The target is ribosomal silencing factor RsfS from Flavobacteriales.

Target sequence: MVREVVNSEILLDNIINSIQEVKADDVCTIDLRNIDNNFCSYFVICNGTSNVHVNSIVGSIQKKISKKLREKPFNTEGESNGEWVLIDYVDIIVHVFQKKMRDYYNLEELWGDASIKKISSKINNEKIKK

Starting minibinder sequence: MPKLLKKSKLPEEIAKGLALQFIYMAKLKKLEGKDAFFATKEYIYAVEVAKREDGKLRVYVLASDNYLYVVEVENLEEVEEVVEELEKKLKQ

In silico complex, binder last:
């Protein structure tokens, strides 16, 4: 596949769904489309509790996107340490952190003028219940 | 007047990943007929400039020291000043 990218909204939805399925913490999206000369449409940021959990989240995302959309990342970095993993789908960059690294780098603040949306459980004002 | 907003030392692998993304997106913007600001490989690995709704520019500079500098500037001339000043510092 040369540079063919599925519609960014479809890709975004599937990425968020895969993150929710592995119960990653504190998922948010940063919509960069309102920033002129932006270098991608979205960041997706979430965290896991350990290097094992972070890598599990990364694997789940890549597996689901490959299976459902036949898309592979342009680049993936940080897997060996599992403290901050970057998955670059060209138009969407996914950042999977351990919490301490997320708090330290605070990408939400760096790009805080973009539209930021926190992704909660399926029920907006409740904790996860089934 | 350039205003340094943040200076963050990145893990080496993350710095590599961001540099590749900035370079790739600069190429895509150029193919679409859009301007993209792009620095040398010697001391400044990548420069990305985001124009904000308030008219100010946010400059993301990834340098050879693996720091990500985030600087607020008013115009493209100030971008060049930031790059030149940082390059001079890194040459030493």
């Amino acid at each position: 596949m040369v540079r063919e990218v599925v519609n960014s909204e479809i890709l975004l939805d599937n990425i968020i769904n895969s993150i929710q399925e592995v119960k990653a913490d504190d998922v948010c999206t940063i919509d960069l489309r309102n920033i002129d000369n932006n270098f991608c449409s979205y960041f997706v940021i979430c965290n896991g509790t350990s290097n094992v959990h972070v890598n599990s989240i990364v694997g789940s995302i890549q597996k689901k996107i490959s299976k459902k959309l036949r898309e592979k990342p342009f680049n993936t970095e940080g897997e060996s340490n599992g403290e901050w993993v970057l998955i670059d789908y060209v138009d969407i960059i996914v950042h999977v952190f351990q919490k301490k690294m997320r708090d330290y780098y605070n990408l939400e603040e760096l790009w805080g003028d973009a539209s930021i949306k926190k992704i909660s459980s399926k029920i907006n004002n409740e904790k996860i219940k089934k | 007047m350039p205003k340094l907003l943040k200076k963050s030392k990145l893990p080496e692998e993350i710095a590599k990943g961001l540099a590749l993304q900035f370079i790739y997106m600069a190429k895509l913007k150029k193919l679409e007929g859009k301007d993209a600001f792009f620095a040398t490989k010697e001391y400044i690995y990548a420069v990305e400039v985001a124009k904000r709704e308030d008219g100010k520019l946010r400059v993301y500079v990834l340098a050879s020291d693996n720091y990500l500098y985030v600087v607020e500037v008013e115009n493209l001339e100030e971008v060049e000043e930031v790059v030149e000043e940082l390059e001079k510092k890194l040459k030493q």

All structures and changes in binding described here are computed predictions, not laboratory measurements.

Round 1. How does the binder mutation R58Y change affinity for the target?

Result: It is predicted to lower it, so the starting design remains the parent, the best design so far. On strand 3, R58 forms a salt bridge with target D113 and hydrogen-bonds to the backbone of target L110. Tyrosine makes no stable contact, suggesting that this spot suits a long, positive side chain.

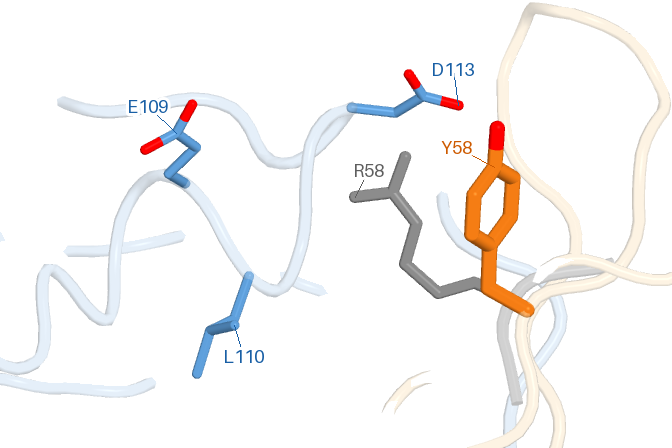
R58Y near target E109, L110 and D113, with the old side chain gray, the new one orange and target residues blue. In every panel, a dashed line is a polar contact in that particular model; the description keeps to bonds found in a majority of the models.

Round 2. Could A50V weaken the interaction?

Result: Yes, a large loss is predicted. A50 on strand 2 rests against target I35, and with valine the binder has no reliable placement. There may be too little room for a branched side chain.

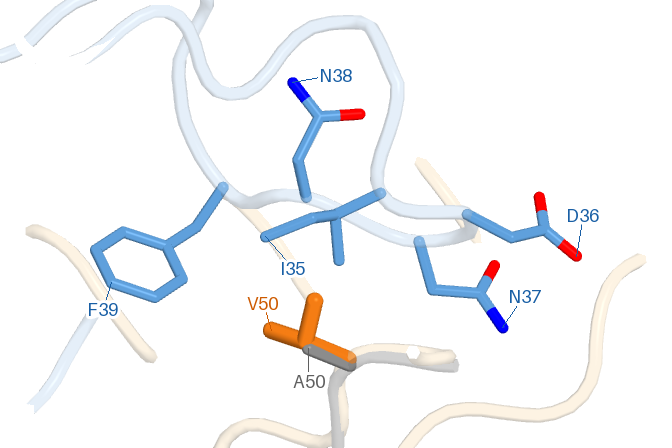
A50V overlaid on the parent's pose, beside target I35 through F39.

Round 3. Is E48L affinity-enhancing, affinity-reducing or affinity-neutral?

Result: Affinity-reducing, as modelled. Leucine keeps this strand 2 position's contact with target F39 and adds target W111. Elsewhere, binder K6 gains a salt bridge to target E109, while binder K9 loses a backbone hydrogen bond to target Y105. Extra hydrophobic contact apparently cannot replace the carboxylate.

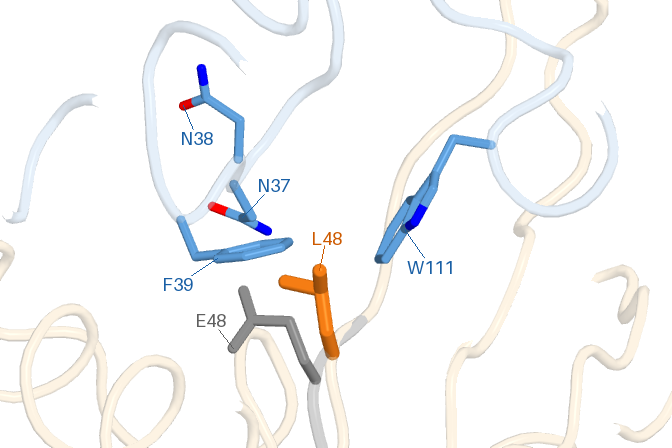
E48L with target N37, N38, F39 and W111.

Round 4. What does I14Y do to affinity?

Result: Predicted affinity falls sharply. I14 on helix 1 lies against target W84 and L86, whereas the tyrosine variant finds no dependable binding mode. A bulky ring with a polar tip probably fits this hydrophobic patch poorly.

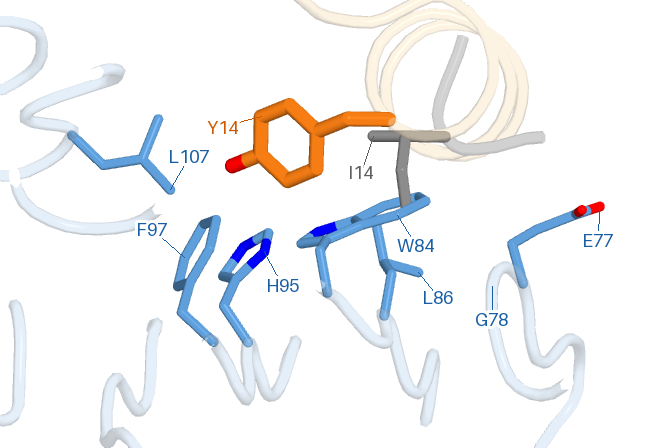
I14Y among target E77, W84, L86 and their neighbors.

Round 5. Could Y24D loosen the binder's hold?

Result: Yes, it is expected to weaken it greatly. Y24 on helix 1 covers target F74 and V90, and aspartate leaves the complex uncertain. A short, charged group is likely a poor partner for these nonpolar residues.

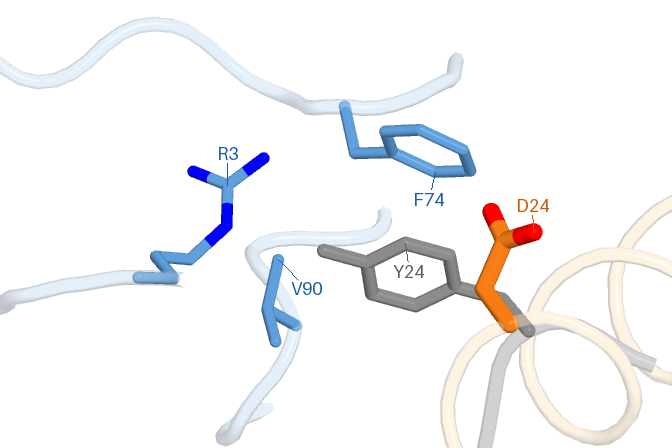
Y24D beside target F74 and V90.

Round 6. How does E13K affect affinity?

Result: Computed affinity drops steeply. E13 on helix 1 hydrogen-bonds to target S80 and the backbone of target G78, but sits near the like charge of target E77. Although lysine could relieve that repulsion, no trustworthy pose emerges. Lost hydrogen bonds may contribute, but the cause is unclear.

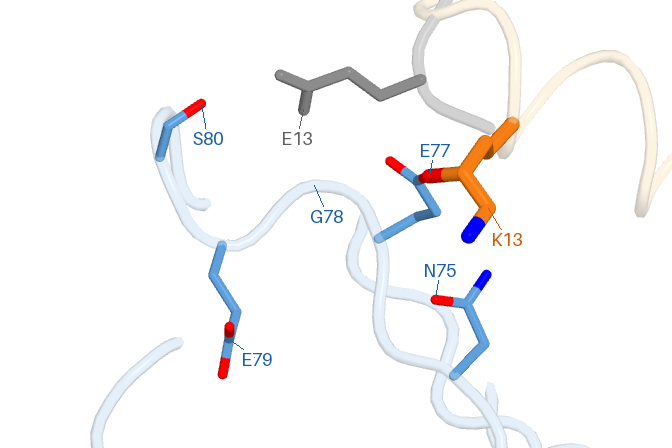
E13K near target E77, G78 and S80.

Round 7. Is P11Y enhancing, reducing or neutral for affinity?

Result: Strongly affinity-reducing, by prediction. The binder's loop residue P11 nestles against target W84 and Y105, and the tyrosine variant cannot be placed reliably. Proline's compact, rigid ring may shape the loop to fit these aromatics.

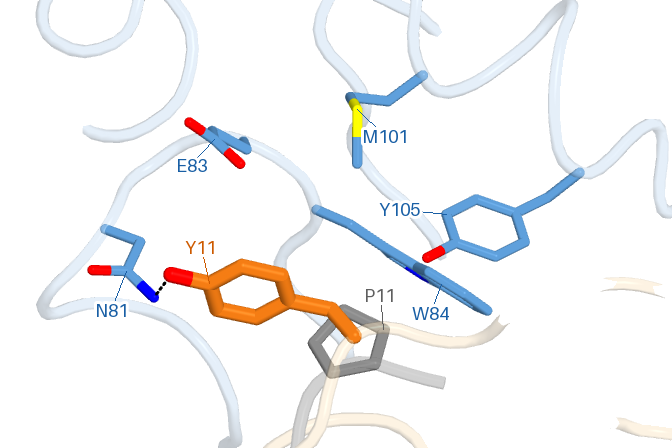
P11Y with target N81, W84, M101 and Y105.

Round 8. Could K51V weaken the interaction?

Result: Unlikely; predicted binding stays similar, and the parent is kept. Both side chains on strand 2 touch target D36, and the valine variant adds a backbone-to-backbone hydrogen bond there. Binder K16 loses its packing against target E77. The charge at position 51 seems dispensable.

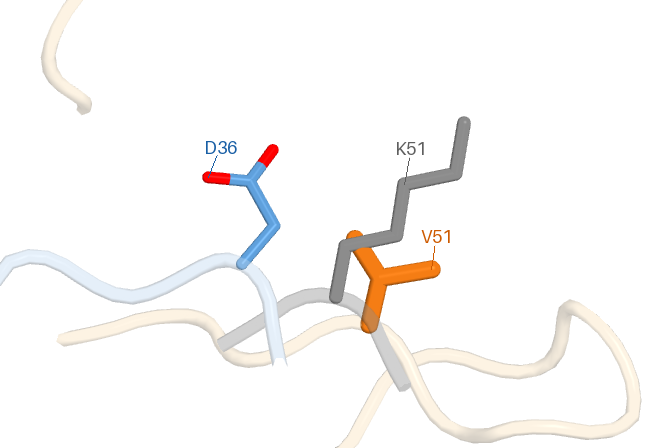
K51V beside target D36.

Round 9. How does V70M change affinity?

Result: It is expected to leave it about the same, and is not carried forward. V70 on strand 4 only grazes target L110, while the longer methionine packs against it. Binder K6 and Q21 gain contacts and binder K16 loses packing, apparently with little net effect.

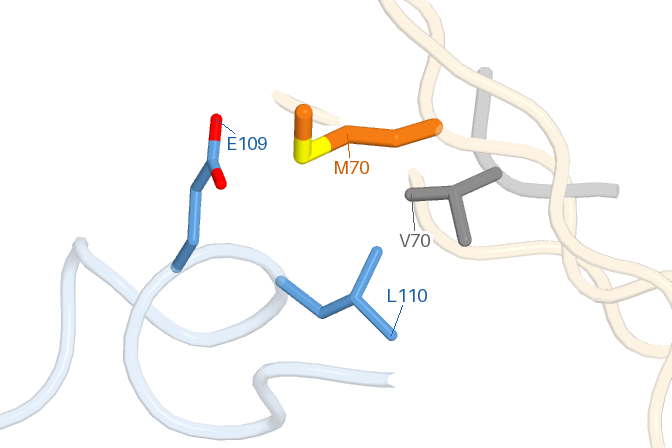
V70M beside target E109 and L110.

Round 10. Does Q21L count as affinity-enhancing, affinity-reducing or affinity-neutral?

Result: Affinity-reducing, by a wide predicted margin. Q21 on helix 1 hydrogen-bonds to the backbones of target F39 and V90 while sitting against target F39, D88 and I93. Leucine cannot make those bonds, which may explain why it yields no convincing complex.

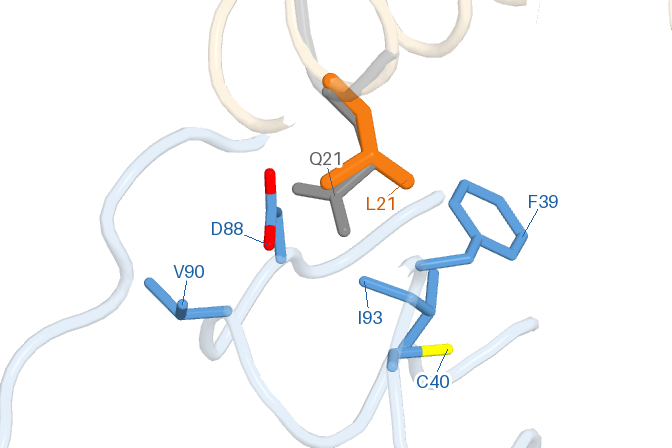
Q21L among target F39, D88, V90 and I93.

Round 11. Could Y60R weaken binding?

Result: Unlikely; it is predicted to strengthen it, and this variant becomes the parent. On strand 3, arginine keeps tyrosine's hydrogen bond to the target L110 backbone and its packing against target W111, then adds a salt bridge with target D113. Gaining a charge pair while keeping those contacts plausibly explains the benefit. Contacts also shift elsewhere: binder K6 and S8 pick up target E109 and L110, respectively, while binder K9 and L10 let go of target Y105.

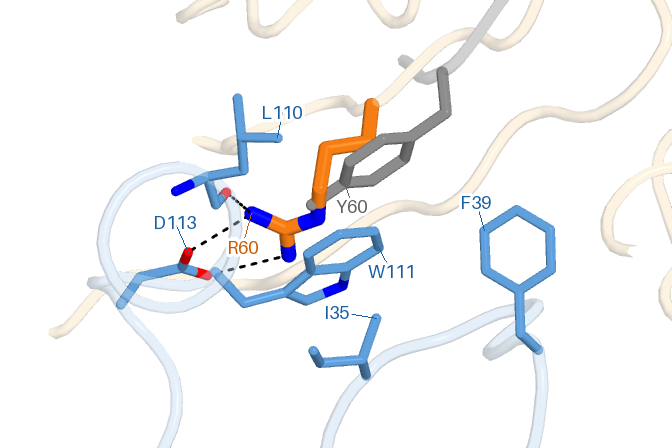
Y60R with target L110, W111 and D113.

Round 12. What does E48S do to affinity?

Result: It lowers modelled affinity. In the Y60R parent, E48 lies against target I35, N38 and F39, and hydrogen-bonds to target W111 and the target F39 backbone. Serine merely brushes target D36 and seems too short to sustain this network. Binder K29 also loses its hydrogen bond to target N38.

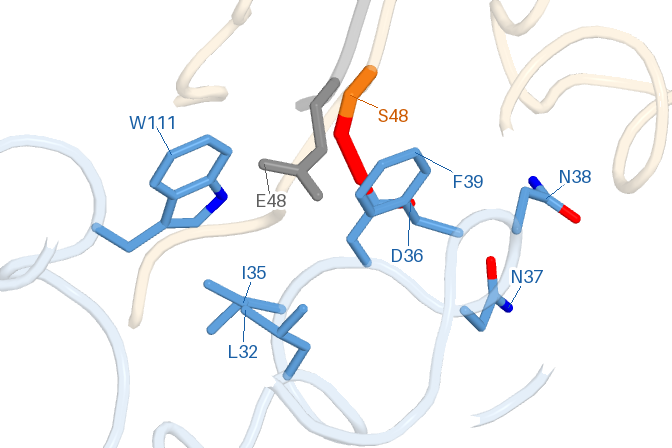
E48S near target I35 through F39 and W111.

Round 13. Is L10V enhancing, reducing or neutral for affinity?

Result: It is computed to be severely affinity-reducing. L10 in the binder's loop touches target W84, and valine gives no well-defined complex. The shorter side chain may fail to reach the tryptophan.

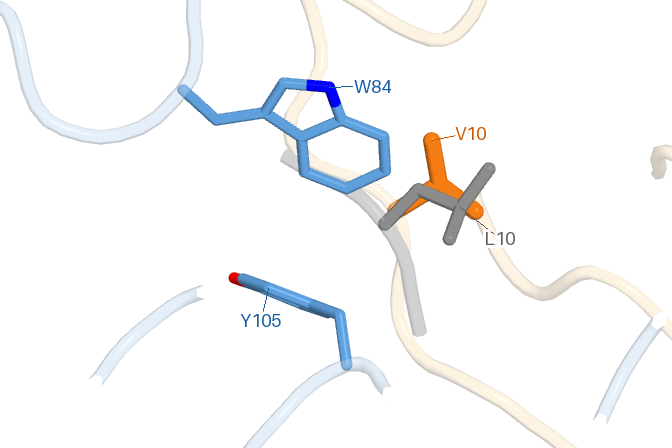
L10V overlaid on the parent's pose, with target W84 and Y105.

Round 14. Could P11N weaken the interaction?

Result: Yes, predicted binding is far weaker. Replacing the loop proline that meets target W84 and Y105 again leaves the binder's placement uncertain. Since a small polar residue and a large aromatic both fare badly, proline's own shape probably matters.

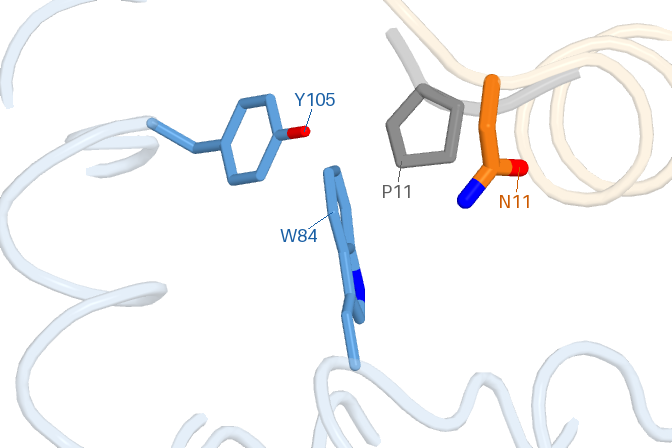
P11N overlaid on the parent's pose, with target W84 and Y105.

Round 15. How does L10F change affinity?

Result: It is predicted to raise it, and joins Y60R in the parent. Where leucine touches only target W84, phenylalanine reaches from the loop to target W84, Y105, L107 and L110. Binder I14 also gains contact with target E77. Taken with L10V, this suggests a hydrophobic hollow that a larger side chain fills better.

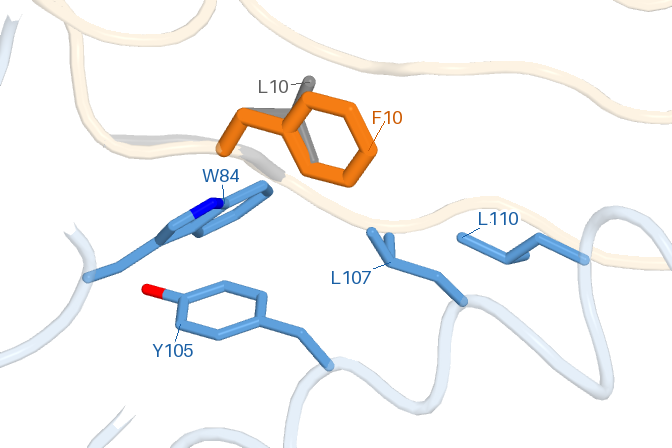
L10F among target W84, Y105, L107 and L110.

Round 16. Is E48Q affinity-enhancing, affinity-reducing or affinity-neutral?

Result: Affinity-reducing, as predicted. Glutamine hydrogen-bonds to the backbones of target D36 and N37, giving up glutamate's contacts with target I35, N38, F39 and W111. Nearby packing rearranges too. Because the two side chains are similar in size, the carboxylate's ability to accept hydrogen bonds at both oxygens may be what counts.

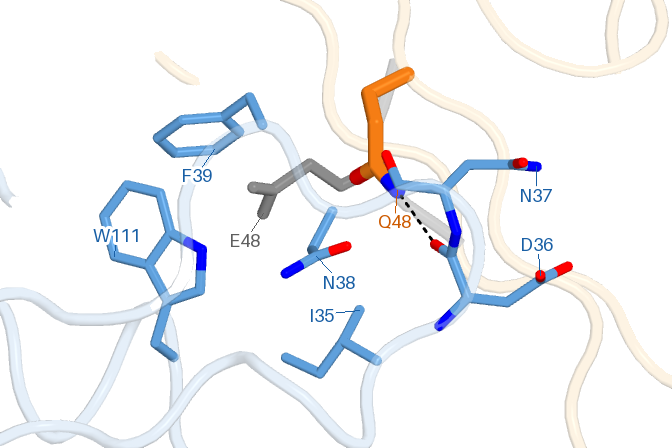
E48Q beside target I35 through F39 and W111.

Round 17. Could Y24M weaken binding?

Result: Yes, it is expected to weaken it substantially. Methionine on helix 1 still meets target F74 and V90, and binder M25 gains contact with target F39, so the contacts do not explain the loss. Together with Y24D, it hints that tyrosine's flat ring matters.

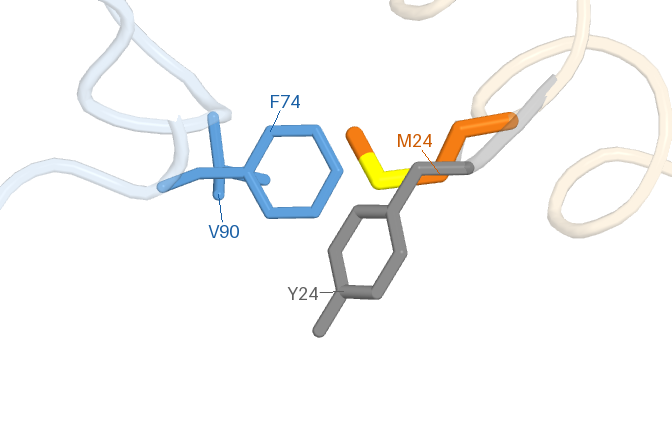
Y24M beside target F74 and V90.

Round 18. How does L18K affect affinity?

Result: It greatly lowers predicted affinity. L18 on helix 1 sits against target F39 and L86, and the lysine variant has no credible bound arrangement. Burying a charge between these nonpolar residues is probably costly.

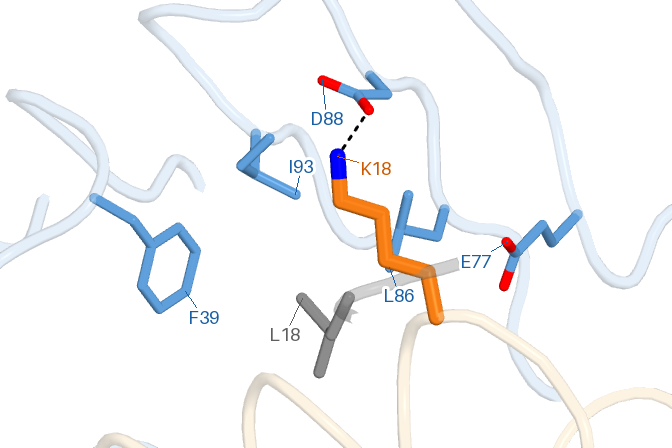
L18K among target F39, L86, D88 and I93.

The best design carries L10F and Y60R. Its interface is modelled with confidence, and it is predicted to bind far better than the starting design.

Final sequence: MPKLLKKSKFPEEIAKGLALQFIYMAKLKKLEGKDAFFATKEYIYAVEVAKREDGKLRVRVLASDNYLYVVEVENLEEVEEVVEELEKKLKQ

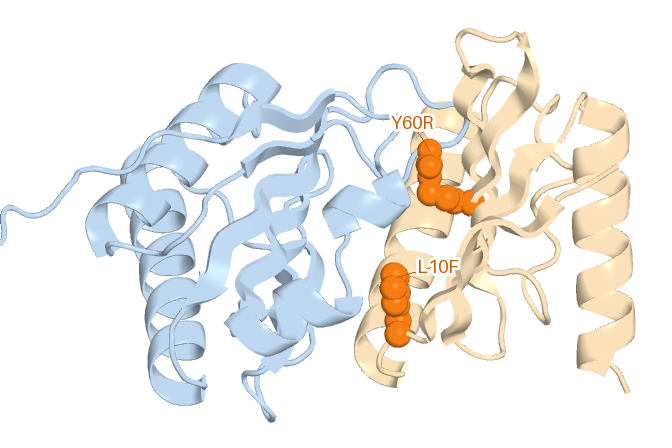
The final complex, with the target pale blue, the binder pale orange and the mutated side chains F10 and R60 as orange spheres.

The predictions favor a binder that covers the target's hydrophobic patches with closely fitting side chains. In the binder's loop, that means aromatic F10 and rigid P11 against target W84 and Y105. Along helix 1, it means aliphatic I14 and L18 across target W84, L86 and F39, with the ring of Y24 on target F74 and V90.

They also favor specific polar partners: the amide of binder Q21 for the target F39 and V90 backbones, the carboxylate of binder E48 for target F39 and W111, and arginines at binder positions 58 and 60 near target D113. Binder A50 is best left small and binder E13 unreversed in charge, while K51V and V70M make little difference. The changes to avoid are putting charges on hydrophobic patches, enlarging positions 14 or 50, shortening position 10, and trading hydrogen-bonding side chains for greasy ones.